# Reading the interface of an acetyltransferase minibinder

The starting design is a 70-residue minibinder that lies against an acetyltransferase from Fusibacter.

Target sequence: MIITETERLILRTWTLEDVPYGVALWGNPEVIKHIGLATPMSREAVLESIKKGIDHQIKKGYQHWAVTLKSSGDIIGACGFNAFHQVREQESSIELVFHFLPDAWGNGYATEAAEACLNYAHEHIKIDRIIAGVEGGNIRSIKILDKLGFHYMGLIYFEDSKKFEPMYEFRLTPQRL

Starting binder: MKKLKVKIFPVRLINSLNGNQVIIRGKAEDLPEPIIIRFKMDIDDDELSEEEIDKAIERFKKIVEELLKQ

Here is the predicted structure of the unmutated complex.
Amino acid sequence: MIITETERLILRTWTLEDVPYGVALWGNPEVIKHIGLATPMSREAVLESIKKGIDHQIKKGYQHWAVTLKSSGDIIGACGFNAFHQVREQESSIELVFHFLPDAWGNGYATEAAEACLNYAHEHIKIDRIIAGVEGGNIRSIKILDKLGFHYMGLIYFEDSKKFEPMYEFRLTPQRL
Amino acid sequence: MKKLKVKIFPVRLINSLNGNQVIIRGKAEDLPEPIIIRFKMDIDDDELSEEEIDKAIERFKKIVEELLKQ
Repeated sequence: MIITETERLILRTWTLEDVPYGVALWGNPEVIKHIGLATPMSREAVLESIKKGIDHQIKKGYQHWAVTLKSSGDIIGACGFNAFHQVREQESSIELVFHFLPDAWGNGYATEAAEACLNYAHEHIKIDRIIAGVEGGNIRSIKILDKLGFHYMGLIYFEDSKKFEPMYEFRLTPQRL
Repeated sequence: MKKLKVKIFPVRLINSLNGNQVIIRGKAEDLPEPIIIRFKMDIDDDELSEEEIDKAIERFKKIVEELLKQ
């Protein structure tokens, strides 16, 4: 299912036929270096992740979408949202995530895709704010978030890496007190 | 070692590629500011049970104790 289009990109839901693209993306050591995975994902882990994402799209109306390049039809990355379920809190949030193949870097594709995701959330997803974290000192991602109008909101400690990482926020509704 | 006294503000669950992760914001008596900690936790559903919330809070406390030792 096509979710949104940009000048160069189509964002669509994953299908089970896309597993090889998911393996190419999340099984790639260069990609996972900056996204907090300890090891490349197996084919079985990718398949399970795609199944969970399809179910989440049906239930909640979003996922971590496949980003296809119009010129080739190939999947070049993933961009969209993780669920951000809140217990004992009234504000609703989702987490923006974007992961791209190394060959796709430096072309503005991540910014283009992420901007389309923000516009989609504004129009179609009822939530108060979008959260984004930067892991592994990824300066490229920080520049993208800054371009998109995200605001730095402080440090968060990641127990598995034992590091404090910056967290960013983009608000869709006025902040409650 | 003495028990850490902690006031917990929110407990949040994230579904991600890394599996389910919990975010807890809390204030310990020995810290001047609240701290936010994110860690992996095995969660079967999209919701946290009261037992899972208790386990998450205990793990938060242990992480804070480890940080205070540094």

The binder's first strand pairs with the target's Ala83 to Val87, and its third strand with the target's Tyr157 and Glu159. Its helix and loops add side-chain contacts. All structures and binding effects described here are computed, and none is measured.

Each design mutates the template, meaning the best binder so far.

## The paired strands and their neighbors

Problem: Binder Ile36, in the third strand, rests on target Ile156 and makes a backbone hydrogen bond to Tyr157. What does I36S do?

Solution: The design ranks better and becomes the template. Ser36 keeps both contacts, so a large hydrophobic side chain seems unnecessary here. Elsewhere, binder Pro10 reaches target Arg88, while binder Asn18 loses its hydrogen bond to target Gly36. These shifts do not clearly explain the gain.

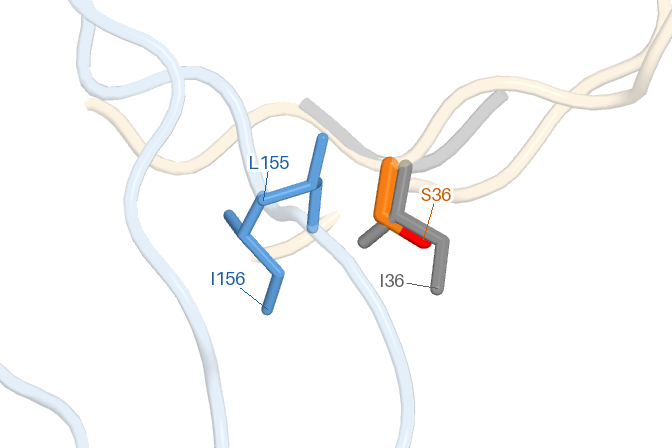
I36S beside target Leu155 and Ile156, with the old side chain gray, the new one orange and the target's residues blue. These views use one predicted model apiece and draw its polar contacts as dashes; the text follows the consensus of the predictions, so the two can differ.

Problem: In the binder's helix, Glu50 forms a salt bridge with target Arg88, and Leu67 leans on target Tyr157. How does E50Q/L67V fare?

Solution: Predicted affinity is about level, and the template stays. Neutral Gln50 only grazes Arg88, while Val67 touches both Tyr157 and Phe164. The salt bridge may be dispensable, or the mutations may offset each other.

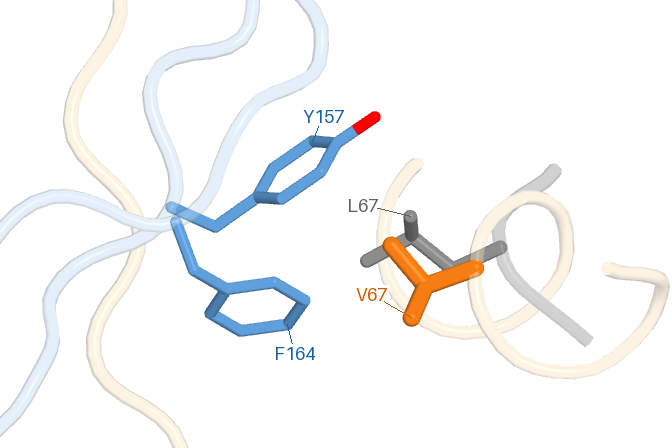
L67V with target Tyr157 and Phe164.

Problem: Ile14, in the binder's first strand, lies against target Phe84, and its loop residue Leu48 against target Val87. What follows from I14V/L48F?

Solution: The modelled interface improves, and both mutations join the template. Val14 and Phe48 keep the same partners. A smaller side chain at one hydrophobic spot and a larger one at the other may fit more snugly, but neither can be credited alone.

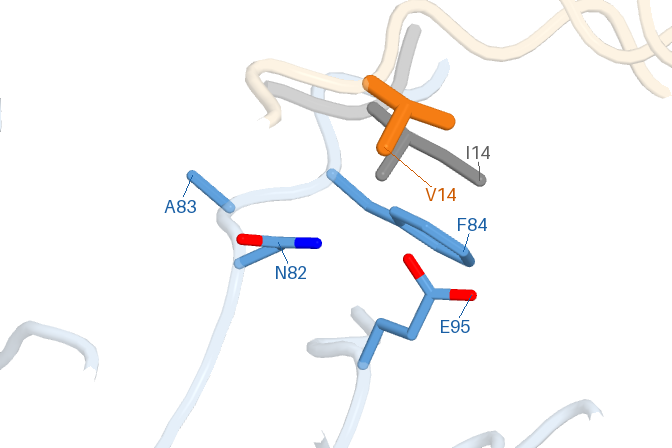
I14V among target Asn82, Ala83, Phe84 and Glu95.

## Along the first strand

Problem: Binder Ile8 has no lasting target contact, while Val11 hydrogen-bonds through its backbone to target Val87. What is the effect of I8V/V11M?

Solution: The ranking hardly moves, so neither is kept. Val8 also stays clear of the target. Met11 loses the hydrogen bond and only brushes target His85 and Gln86, at little apparent cost.

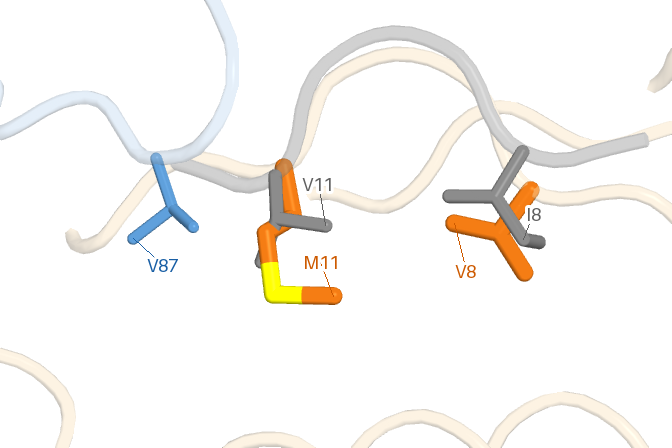
I8V/V11M near target Val87.

Problem: Binder Arg12 lies on target Phe84 and Gln86 and forms a salt bridge with Glu89, close to the like-charged Arg129. Its neighbor Val11 pairs with target Val87. How does V11M/R12D compare?

Solution: By the model, it is less likely to bind and is set aside. Met11 keeps the backbone bond and packs against Val87. Asp12 retains its packing, hydrogen-bonds to Gln86 and swaps the Glu89 salt bridge for one with Arg129. Perhaps Glu89 is the more useful partner from this position, though the charge reversal is not tested alone.

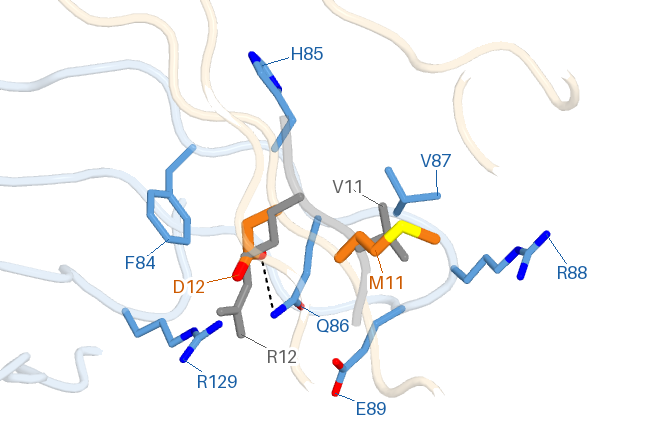
V11M/R12D with target Phe84, Gln86, Val87, Glu89 and Arg129.

Problem: Binder Asn15 pairs with and touches target Ala83, and also hydrogen-bonds to His85. Binder Val11 still pairs with target Val87. What about V11M/N15D?

Solution: Predicted affinity is essentially unchanged, as is the template. Asp15 keeps only the backbone bond, while Met11 adds packing on Val87. A small loss and a small gain may cancel.

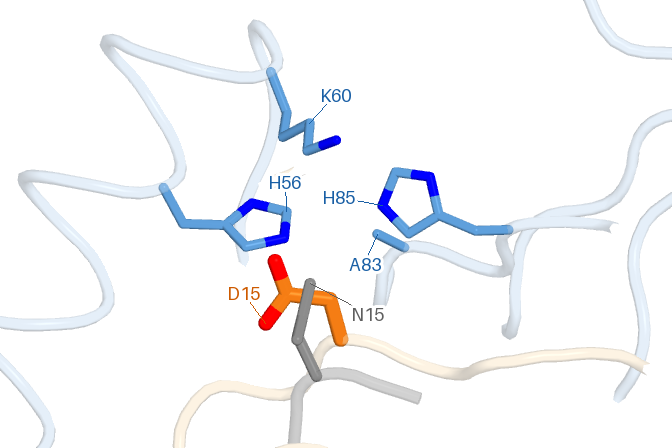
N15D with target His56, Lys60, Ala83 and His85.

## Around the third strand, the helix and the loop

Problem: Binder Phe9, in the first strand, grazes target Arg88. Binder Arg38, in the third, forms a salt bridge with target Glu95, lies across Ile156 and Phe158, and makes backbone bonds to Tyr157 and Glu159. What does F9N/R38I do?

Solution: It ranks far worse and is dropped. The model finds no reliable binding arrangement. Losing Arg38 is the likelier cause, since isoleucine has neither its reach nor its charge, but F9N may contribute.

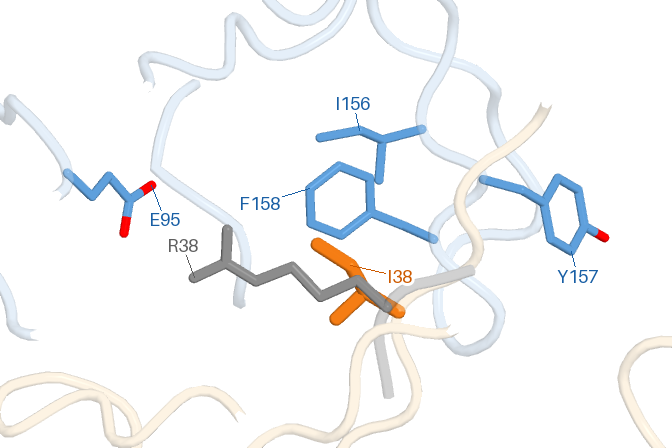
R38I with target Glu95, Ile156, Tyr157 and Phe158.

Problem: Ile63, in the binder's helix, sits against target Tyr157 and Glu159. How does I63F fare?

Solution: Predicted affinity decreases sharply, so Ile63 stays. Phe63 touches Tyr157 but not Glu159, and binder Leu67 loses its hold on Tyr157. The ring is probably too bulky and disturbs how the helix sits.

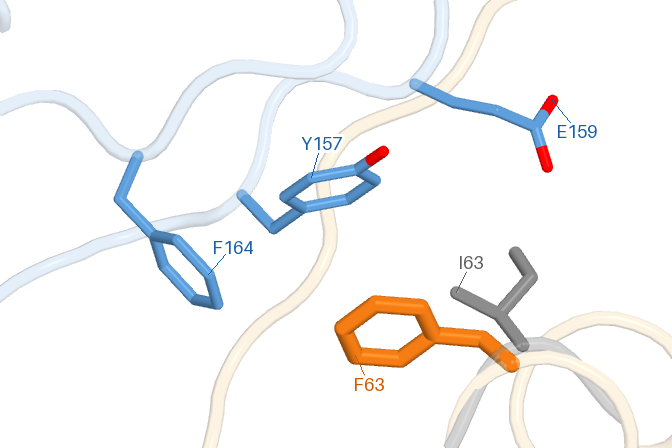
I63F with target Tyr157, Glu159 and Phe164.

Problem: In a binder loop, Leu17 packs against target Trp26 and His64, and Asn18 against target Leu37. What comes of L17S/N18Q?

Solution: The modelled interface deteriorates, and the pair is not kept. Gln18 still meets Leu37, but Ser17 merely skims target Met41 and Ser49. Binder Glu50 also loses its salt bridge. A small polar side chain probably cannot replace leucine against the aromatic rings.

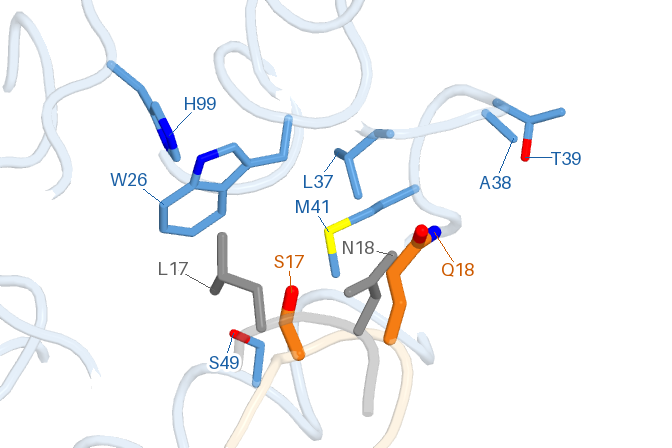
L17S/N18Q with target Trp26, Leu37, Met41 and Ser49.

Problem: Binder Ile37, in the third strand, touches target Tyr157. What does I37V change?

Solution: The design ranks about the same, leaving the template in place. Val37 still reaches Tyr157, suggesting that isoleucine's extra carbon adds little.

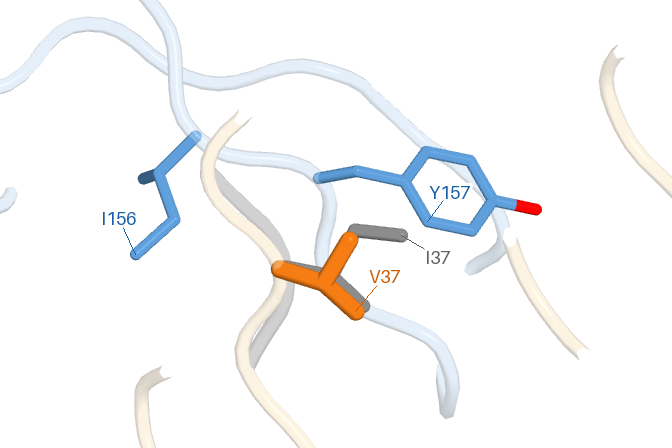
I37V beside target Ile156 and Tyr157.

## The charged patches

Problem: In the binder's first strand, Pro10 rests on target Glu89, and Val11 pairs with target Val87. How does P10E/V11M compare?

Solution: Predicted affinity increases, and this becomes the template. Glu10 forms a salt bridge with target Arg129 despite lying near the like-charged Glu89. Met11 packs on Val87 and extends the backbone pairing to Arg88, while binder Glu50 loses its salt bridge there. Since V11M brings no gain in its earlier pairings, P10E or the combination probably matters. Removing proline may also ease strand pairing.

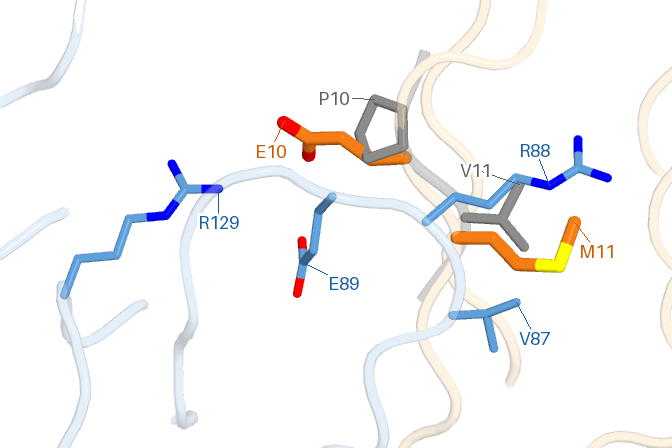
P10E/V11M with target Val87, Arg88, Glu89 and Arg129.

Problem: Binder Arg38 forms its salt bridge with target Glu95, and binder Asp46, in a loop, forms one with target Lys59. What is the effect of R38K/D46F?

Solution: The design is less likely to bind, by the model, and is not adopted. Lys38 preserves the packing and backbone bonds but misses Glu95. Phe46 trades its salt bridge for contact with target His56 and Ala83. Either lost charge pair could be responsible.

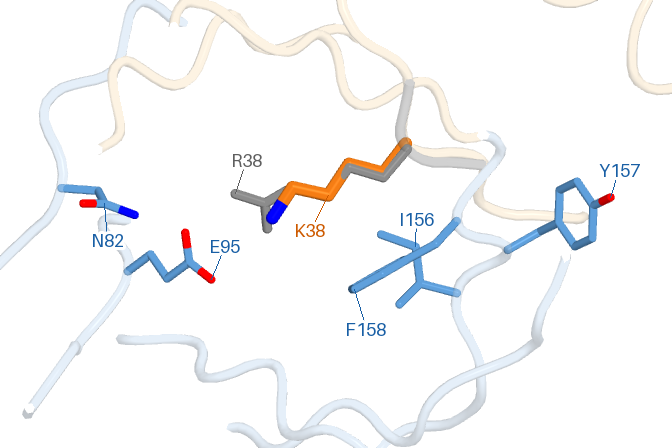
R38K with target Glu95, Ile156, Tyr157 and Phe158.

Problem: Binder Ile37 lies on target Tyr157, and binder Arg38 spans target Glu95, Ile156 and Phe158. What follows from I37Q/R38E?

Solution: Predicted affinity decreases steeply, and the template stands. No dependable pose emerges. Glu38 would bring a negative charge toward Glu95, and Gln37 a polar group against Tyr157. Either could hurt, though every design replacing Arg38 loses ground.

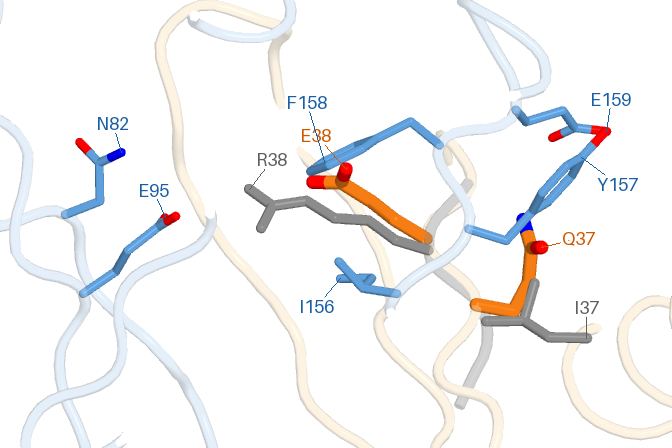
I37Q/R38E with target Glu95, Ile156, Tyr157, Phe158 and Glu159.

## The rim of the interface

Problem: Gln21, in the binder's second strand, makes no steady contact with the target. What does Q21R do?

Solution: It ranks worse, so Gln21 remains. Arg21 also has no steady partner, yet binder Met11 loses its bond to target Arg88, binder Asn18 its bond to target Gly36, and binder Arg38 its salt bridge to target Glu95. The effect appears indirect, and the contacts do not reveal how it arises.

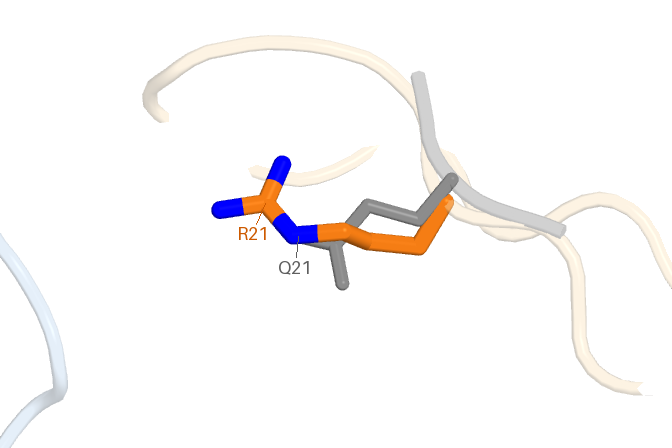
Q21R, with no target residue close enough to be drawn.

Problem: Ser16, in the binder's first strand, lightly touches target Asn82. How does S16T fare?

Solution: The modelled interface is no better or worse, and the template is retained. Thr16 makes the same faint contact, so its added methyl group seems to find little to pack against.

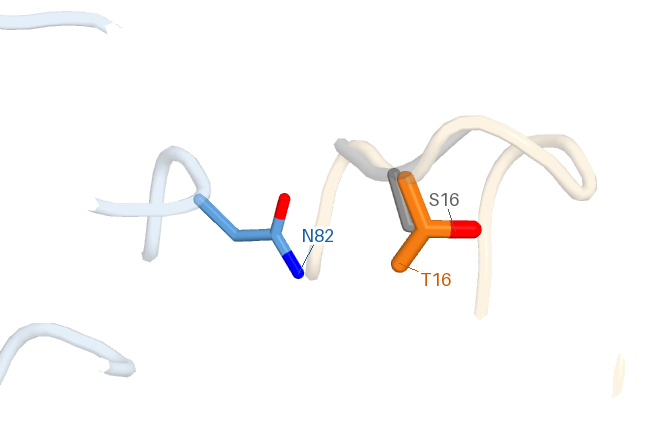
S16T beside target Asn82.

Problem: Arg59, in the binder's helix, forms a salt bridge with target Glu159. What comes of R59Q?

Solution: Predicted affinity holds roughly steady, and the mutation is not carried forward. Gln59 scarcely reaches Glu159. The salt bridge seems to add little, perhaps because water competes for these charges.

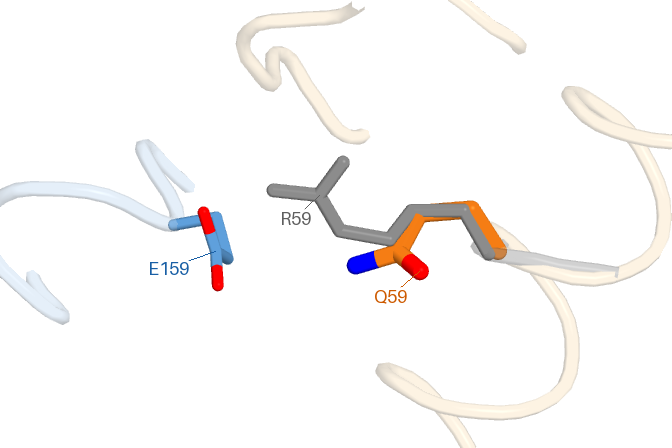
R59Q beside target Glu159.

## What this target wants from a binder

The best design carries P10E/V11M/I14V/I36S/L48F. It ranks far better than the start, and its interface is predicted with confidence.

Its sequence: MKKLKVKIFEMRLVNSLNGNQVIIRGKAEDLPEPISIRFKMDIDDDEFSEEEIDKAIERFKKIVEELLKQ

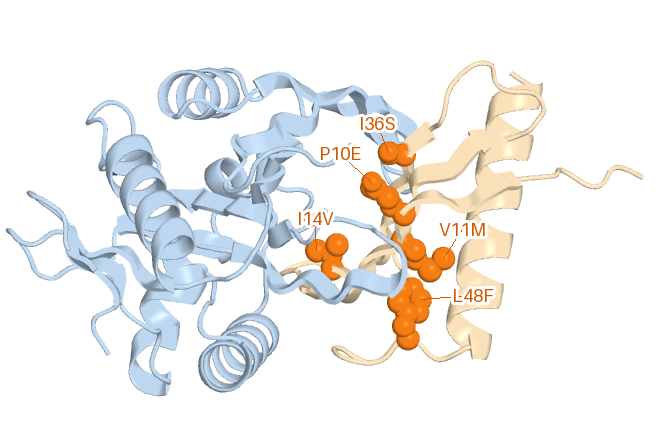
The whole final complex, with the target pale blue, the binder pale orange and the side chains that differ from the start as orange spheres.

The predictions favor a binder whose strands pair with the target along Ala83 to Arg88 and at Tyr157 and Glu159. Among charged binder residues, they favor Arg38 reaching target Glu95, and Glu10 with Arg12 complementing the target's Arg129 and Glu89, although these preferences come from paired mutations. The salt bridges from binder positions 50 and 59 look dispensable.

Hydrophobic side chains fare well when sized to their target partners: Met11 and Phe48 on Val87, Val14 on Phe84, Leu17 on Trp26, and isoleucine or valine at 37 and Ile63 on Tyr157. Binder position 36 does better with serine than isoleucine.

The predictions weigh most heavily against an aromatic ring at binder position 63 and against designs that replace Arg38. They also disfavor arginine at 21, and the designs with aspartate at 12, serine at 17 or phenylalanine at 46.